Designing a nanobody against ribosomal protein bS20

Arginine is the signature residue of this site, recurring along the helices of our target, the bacterial small ribosomal subunit protein bS20, among methionines and small nonpolar side chains. None of these nanobodies has been made or assayed, so every structure and outcome is computed.

Target sequence: MAAEAPKKKKLIKGRHASAIKRAKQAEVRSIRNRHVMSTMRNAVKSVRNAIGSKDKAAAQKALKQAVPVIDKTVSKGVIPKVRASRMVSRLTVAVASL

Starting nanobody: QVQLQESGGGLVQAGGSLKLSCTASGLTSSIYEMGWFRQIARKKREFVASIDIDFDSTNYLDSVKGRFIISRDDAKNTLYLQMNSLKPEDTAVYYCAARGLLPLSGRADAYDYWGQGTQVTVSS

Folding the sequences together gives this model.
Amino acid sequence: MAAEAPKKKKLIKGRHASAIKRAKQAEVRSIRNRHVMSTMRNAVKSVRNAIGSKDKAAAQKALKQAVPVIDKTVSKGVIPKVRASRMVSRLTVAVASL
Amino acid sequence: QVQLQESGGGLVQAGGSLKLSCTASGLTSSIYEMGWFRQIARKKREFVASIDIDFDSTNYLDSVKGRFIISRDDAKNTLYLQMNSLKPEDTAVYYCAARGLLPLSGRADAYDYWGQGTQVTVSS
């Protein structure tokens, strides 16, 4: 009793408050995941653009910057490690071919 | 090089469905984006849909949104276009296209590889 504040709307309030909290938390996670993914996408696009311009120095620099971003995306659980490894490998080979 | 081969075209009545396939072979590991274009007789090719291989993000022509679904099976190196609620104005030759990391044209945003096309005819 003392650990829980008795409220005349506890059942109704707890149901609505819990649903609102879960919906808000889901929204926050969704916004974070979109931001993390967008950051990685931009980093990968920078590498792709430098490769397309055939500027090896720019591509090497962009790749060096992109790898930590891709690794962080895996650490946050937004993409699988296998997908990240494949992306890094493909970009690395393309940069080396310049 | 990458070779693309389309299949699944044909004749269908309005309101019907078709599923197009495009199988990629060759240096497919260099591909980072694939898409579908269509060409109505005597008109320029029109973008229909695309998918980024790394991110699975898709884009659609506004007139096909909600009716067409692009997807890919990585294990089969195959791109799909599920076409639902087909209309006579969807009649066209449909082409599969791809962008690679090592571009042939030197344009970073150009599709370098194209299939021969598959005819889709929607009768009223």
């Amino acid at each position: 009793m003392a650990a829980e504040a008795p409220k005349k709307k506890k059942l109704i309030k707890g149901r609505h408050a819990s649903a609102i909290k879960r919906a808000k938390q889901a929204e926050v996670r969704s916004i974070r995941n979109r931001h993390v993914m967008s950051t990685m996408r931009n980093a990968v696009k920078s590498v792709r653009n430098a490769i397309g311009s055939k500027d090896k120095a720019a591509a090497q620099k962009a790749l060096k910057q992109a790898v930590p971003v891709i690794d962080k995306t895996v650490s946050k659980g937004v993409i699988p490690k296998v997908r990240a490894s494949r992306m890094v490998s493909r970009l690395t080979v393309a940069v080396a071919s310049l | 090089q990458v070779q693309l081969q389309e299949s699944g075209g044909g004749l269908v009545q309005a309101g019907g469905s078709l599923k197009l396939s495009c199988t990629a072979s060759g240096l497919t590991s260099s591909i980072y984006e694939m898409g579908w274009f269509r060409q109505i007789a005597r008109k320029k090719r029109e973008f229909v849909a695309s998918i980024d291989i790394d991110f699975d993000s898709t884009n659609y022509l506004d007139s096909v949104k909600g009716r067409f679904i692009i997807s890919r099976d990585d294990a089969k190196n195959t791109l799909y276009l599920q076409m639902n609620s087909l209309k006579p104005e969807d009649t066209a030759v449909y082409y599969c296209a791809a962008r690679g990391l090592l571009p042939l044209s030197g344009r970073a945003d150009a599709y370098d590889y194209w299939g021969q096309g598959t005819q889709v005819t929607v009768s009223s």

Numbering runs sequentially along each chain, without an antibody scheme. Mutations are always in the binder, and each round is compared with the template, the best design so far.

Round 1. Q: What does D54->R + D56->G do in CDR2? A: The modelled interaction gets weaker. Binder D54 formed salt bridges with target R48 and R90, and D56 with target R83. Now G56 has no steady partner, and R54 pairs with target D71 in a different pose. Trading acids for a positive charge probably suits these arginines poorly.

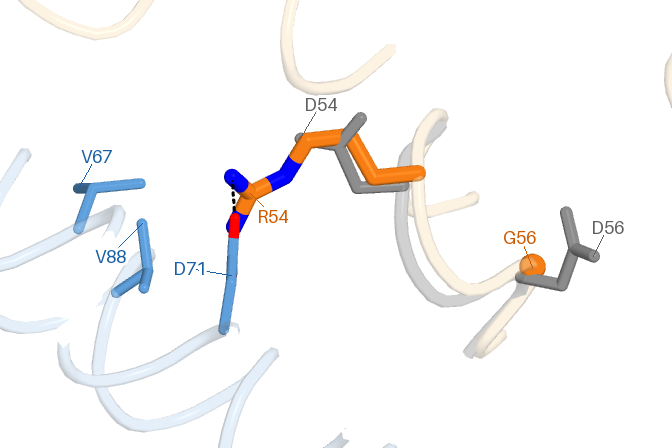
D54->R + D56->G near target V67, D71 and V88, with the old binder laid onto the new pose, old side chains gray, new ones orange and target residues blue. Only one of the repeated predictions is pictured each time, with dashes for its possible hydrogen bonds; the text counts only contacts that most of the models share.

Round 2. Q: What about S30->Q + F55->Q? A: The modelled interaction gets much weaker, and no reliable pose emerges. S30 in CDR1 only grazed target R90, whereas F55 in CDR2 lay against target M40, R41 and V44. Polar glutamine may cover that largely greasy patch badly, though the mutations are not separated.

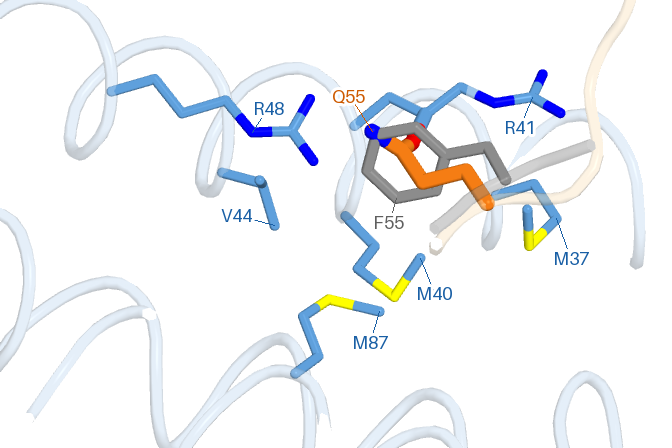
F55->Q beside target M37, M40, R41 and V44.

Round 3. Q: How does Y32->L + Y111->E fare? A: It weakens the modelled interaction and leaves the pose uncertain. Y32 in CDR1 rested against target R48, while Y111 in CDR3 had no steady contact. Leucine lacks a flat ring to lay against arginine, but E111 could also disturb its own loop.

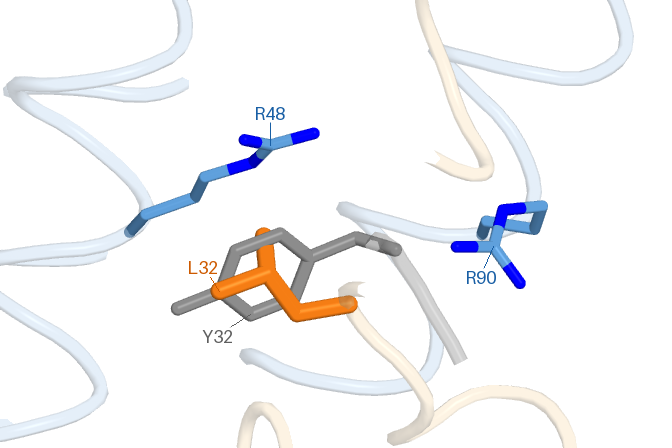
Y32->L with target R48 and R90.

Round 4. Q: What happens with L101->Y in CDR3? A: The modelled interaction is essentially unchanged. Tyrosine keeps leucine's packing on target R90 and A94 and adds L91, while binder F55 gains target R48. There seems to be room for a ring, but added contacts bring no clear benefit, and the template keeps leucine.

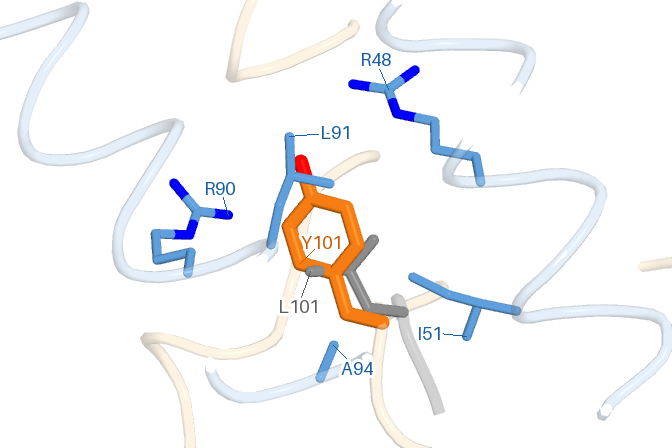
L101->Y among target R90, L91 and A94.

Round 5. Q: And S29->I in CDR1? A: The modelled interaction becomes far weaker, with no dependable pose. S29 hydrogen-bonded to target R90 through its backbone. Isoleucine has the same backbone atoms, so its branched, nonpolar side chain may instead crowd the site or reshape the loop.

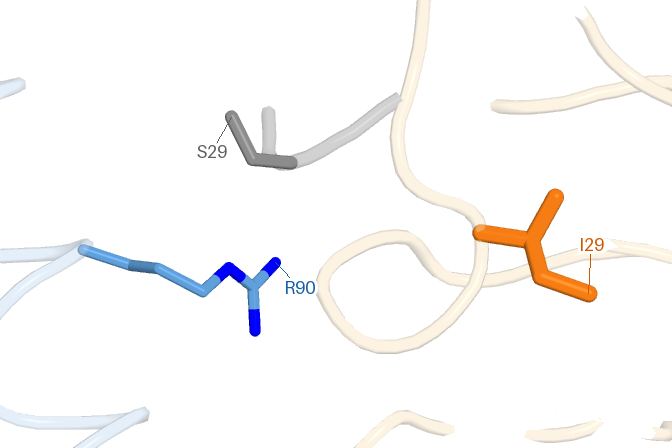
S29->I near target R90, with the variant laid onto the earlier pose.

Round 6. Q: What follows from D54->Y + A108->Y? A: A weaker modelled interaction, without a settled pose. Tyrosine cannot reproduce D54's salt bridges to target R48 and R90. A108 in CDR3 only brushed target N49 and G52, so extra bulk there may contribute too.

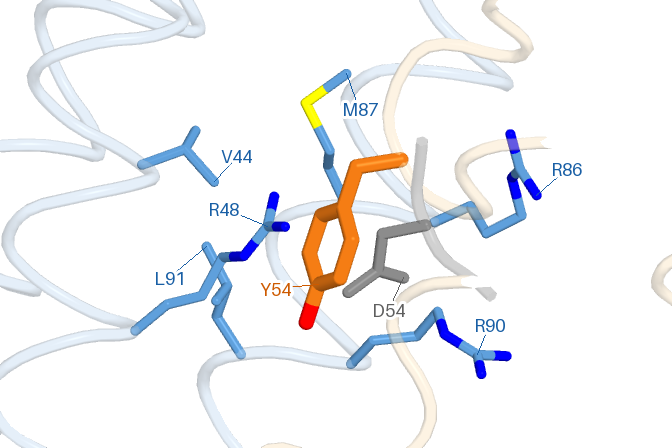
D54->Y with target R48, M87 and R90.

Round 7. Q: Where does F55->M + D56->N + L101->Y lead? A: To a much weaker modelled interaction and an unresolved pose. Y101 was tolerated alone, so suspicion falls on CDR2. Methionine replaces the ring that covered target M40, R41 and V44, and asparagine removes the charge that paired with target R83.

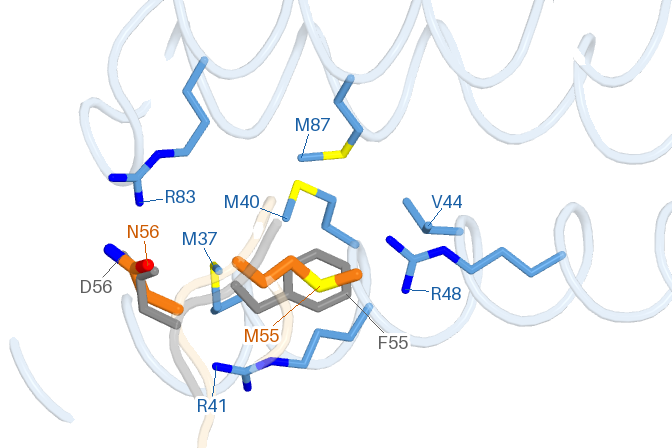
F55->M + D56->N near target M40, R41, V44 and R83.

Round 8. Q: What comes of D56->L + L102->R? A: The modelled interaction stays about level, and the template stands. L56 only skims target R83, and R102 in CDR3 loses leucine's contact with target A94. Binder L101 leaves target R90 and A94 for R48, which F55 also reaches. The D56 salt bridge looks dispensable, at least in this combination.

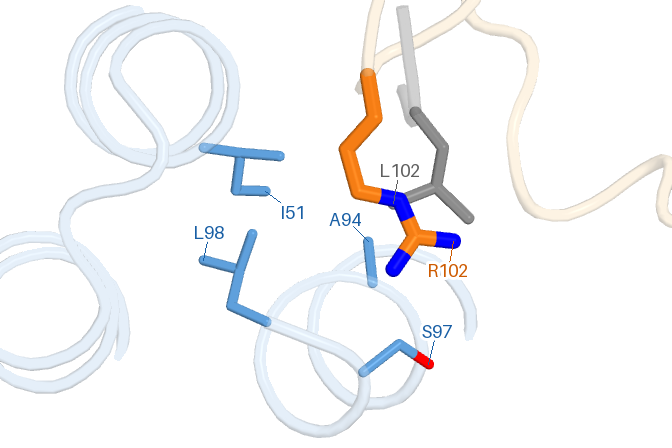
L102->R near target A94 and S97.

Round 9. Q: What does D54->S do by itself? A: The modelled interaction weakens. Serine hydrogen-bonds to target R48, but the salt bridges to R48 and R90 and the packing on M87 are gone, as is binder I31's backbone bond to R90. A neutral hydroxyl apparently cannot replace a carboxylate between arginines.

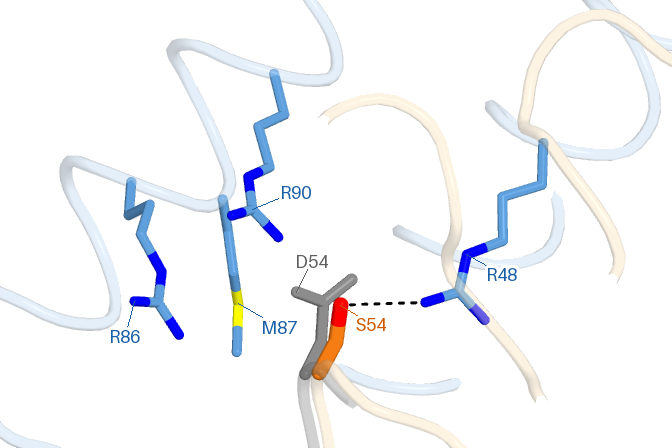
D54->S among target R48, M87 and R90.

Round 10. Q: How about S57->P + L101->I? A: The modelled interaction gets far weaker, and the binder cannot be placed reliably. S57 in CDR2 lightly touched target R41, and L101 lay on target R90 and A94. Proline constrains the backbone and isoleucine branches close to it, so either could distort a binding loop.

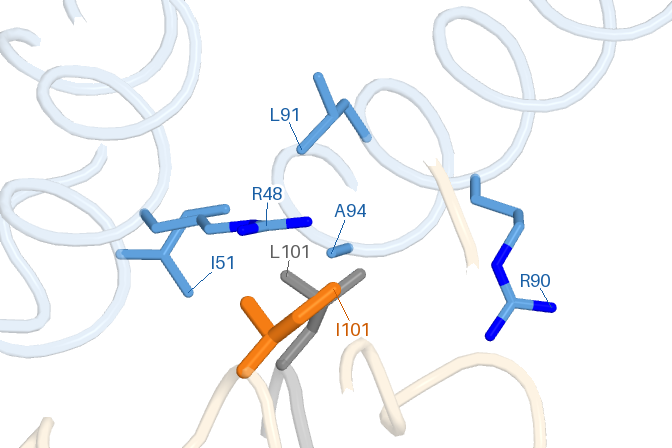
L101->I with target R90, L91 and A94.

Round 11. Q: What is the effect of D52->E + F55->S + A108->S? A: The modelled interaction weakens sharply, leaving no trustworthy pose. Glutamate lengthens the CDR2 acid that paired with target R48, S55 offers little to cover target M40 and V44, and S108 adds a hydroxyl near target N49. Losing the ring is a plausible cause, but it is not isolated.

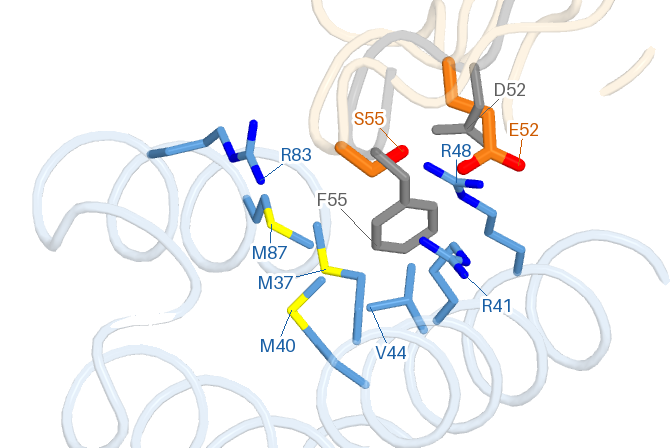
F55->S + D52->E near target M40, V44 and R48.

Round 12. Q: How does CDR3 take L101->E + L102->Y + A108->W? A: The modelled interaction is much weaker and the pose undetermined. Both leucines packed on target A94. A charge at 101 may suit that nonpolar surface poorly, or tryptophan may crowd target N49 and G52; the blame cannot be assigned.

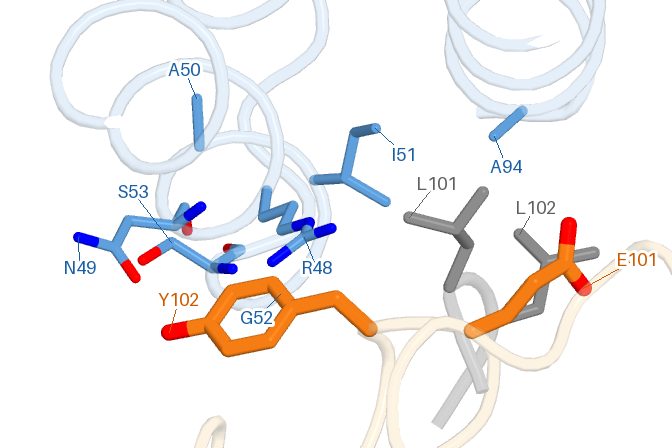
L101->E + L102->Y near target R48, I51 and A94, with the variant laid onto the earlier pose.

Round 13. Q: What happens with L102->N + D109->R? A: The modelled interaction gets stronger, and this becomes the template. N102 gives up target A94, and R109 just reaches target N49, where D109 had no steady partner. Binder L101 gains target L91, and P103 settles against target I51 and K54. The gain may come from CDR3 sitting differently, since the mutated residues themselves contact so little.

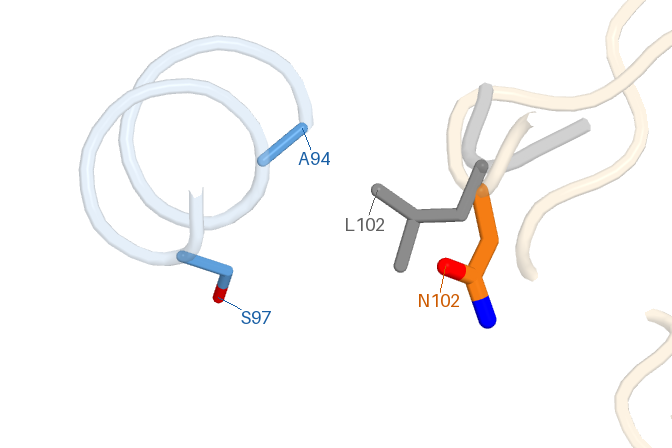
L102->N beside target A94 and S97.

Round 14. Q: What about S30->F + D52->H + D56->H? A: The modelled interaction turns far weaker, with no credible pose. D56 has no steady contact in this template, but D52 pairs with target R48, a salt bridge histidine cannot supply. F30 also adds bulk where serine grazed target R90, and either change might matter.

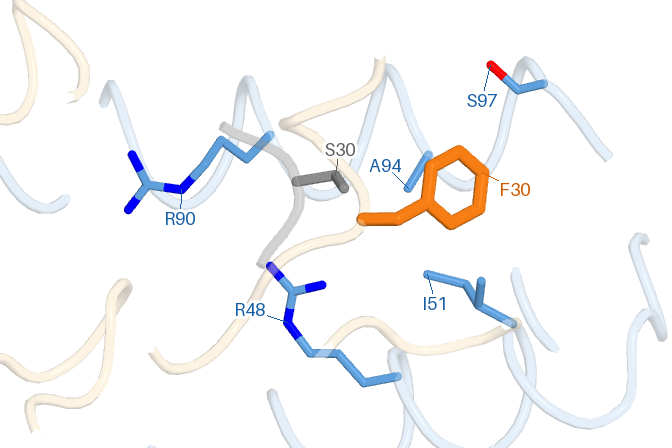
S30->F near target R48, R90 and A94.

Round 15. Q: How does D52->S + D54->E fare? A: It greatly weakens the modelled interaction, and no firm pose remains. D52 paired with target R48, while D54 bridged target R48, R86 and R90 and made a backbone hydrogen bond to R83. Removing one acid and lengthening the other probably upsets this network.

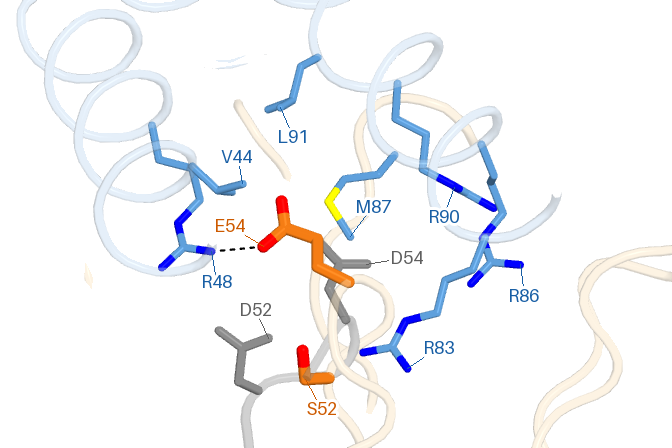
D54->E + D52->S among target R48, R83, R86 and R90.

Round 16. Q: What does N102->Y do? A: It strengthens the modelled interaction and joins the template. Tyrosine packs on target A94, where asparagine had no steady contact, although binder L101 loses target L91. A broad ring plausibly covers this helix surface better, which suggests that round 12 suffered from its other mutations.

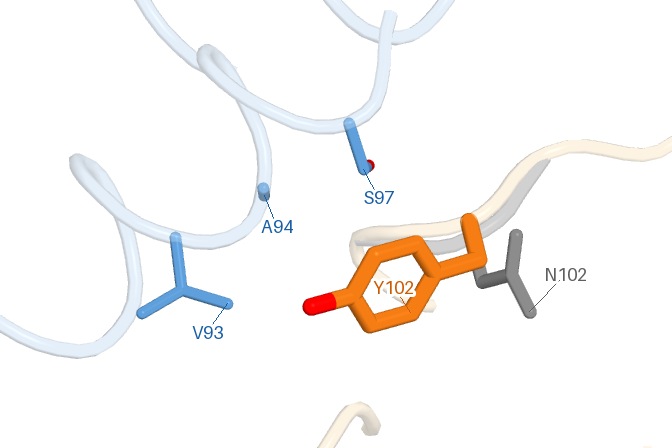
N102->Y beside target V93, A94 and S97.

Round 17. Q: What follows from Y32->F + R109->S? A: A far weaker modelled interaction. F32 rests on target R48 as tyrosine did, and S109 loses only arginine's light touch on target N49. These contacts do not explain so large a drop.

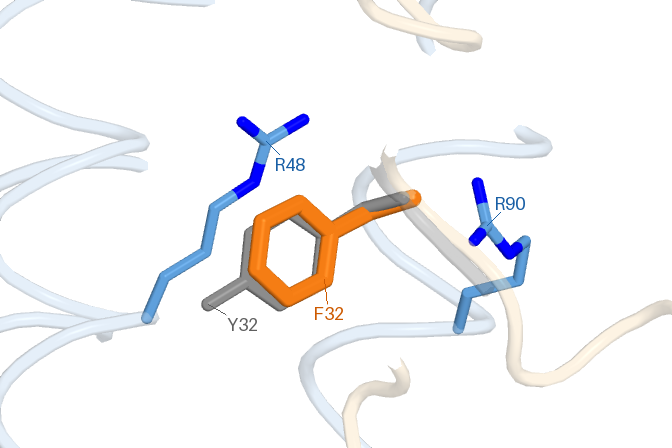
Y32->F with target R48 and R90.

Round 18. Q: And Y32->F + G100->T + L104->V? A: The modelled interaction gets stronger, and all three mutations are kept. F32 still packs on target R48. In CDR3, T100, like glycine, has no steady contact, and V104 retains the backbone hydrogen bond to target K54. The contacts leave the gain unexplained, though branched side chains might steady the loop. F32's acceptance here points to R109->S as the likelier problem in round 17.

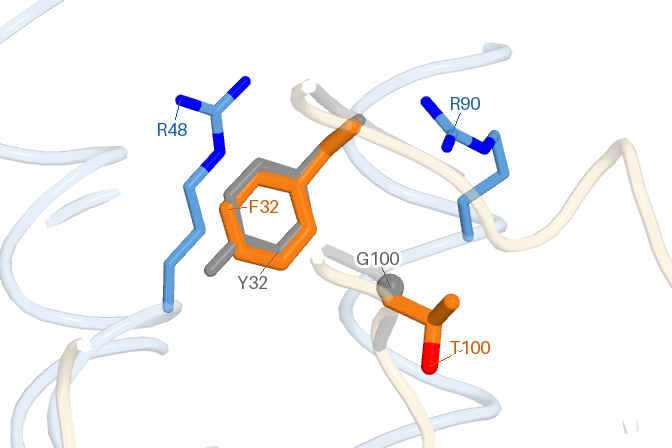
Y32->F + G100->T near target R48 and R90.

Round 18 gives the best design overall, with a confidently placed interface and a modelled interaction far stronger than at the start. It carries Y32->F + G100->T + L102->Y + L104->V + D109->R.

Final nanobody: QVQLQESGGGLVQAGGSLKLSCTASGLTSSIFEMGWFRQIARKKREFVASIDIDFDSTNYLDSVKGRFIISRDDAKNTLYLQMNSLKPEDTAVYYCAARTLYPVSGRARAYDYWGQGTQVTVSS

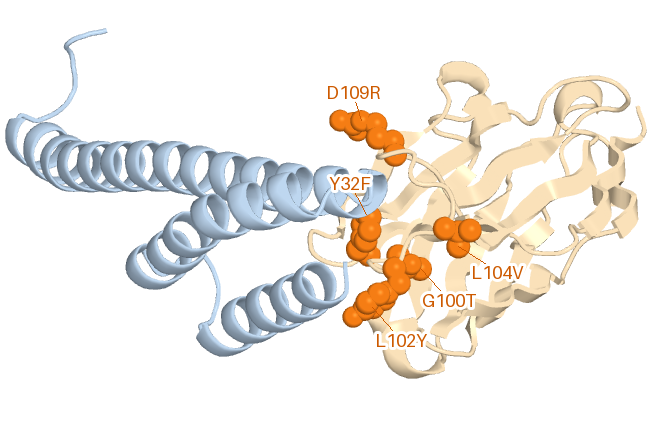
The final complex, with the target pale blue, the binder pale orange and side chains that differ from the start as orange spheres.

So what does this target want? The predictions favor aspartates at binder positions 52 and 54, both facing target R48, with D54 also engaging R90. They favor phenylalanine at 55 over target M37, M40, R41, V44 and M87, and an aromatic ring at 32 against R48. A small serine at 29 is preferred, where the CDR1 backbone at 29 and 31 bonds to target R90.

In CDR3, they favor leucine or tyrosine at 101 and tyrosine at 102 over target A94, and probably arginine at 109. Binder P103, V104 and R107 follow the target's I51 to K54 stretch, while R99 and A108 meet target N49. Position 56 appears more forgiving. The predictions argue against removing the charge at 54 or putting isoleucine at 29 and, from combined mutations only, against replacing D52 or F55 or adding bulk at 108.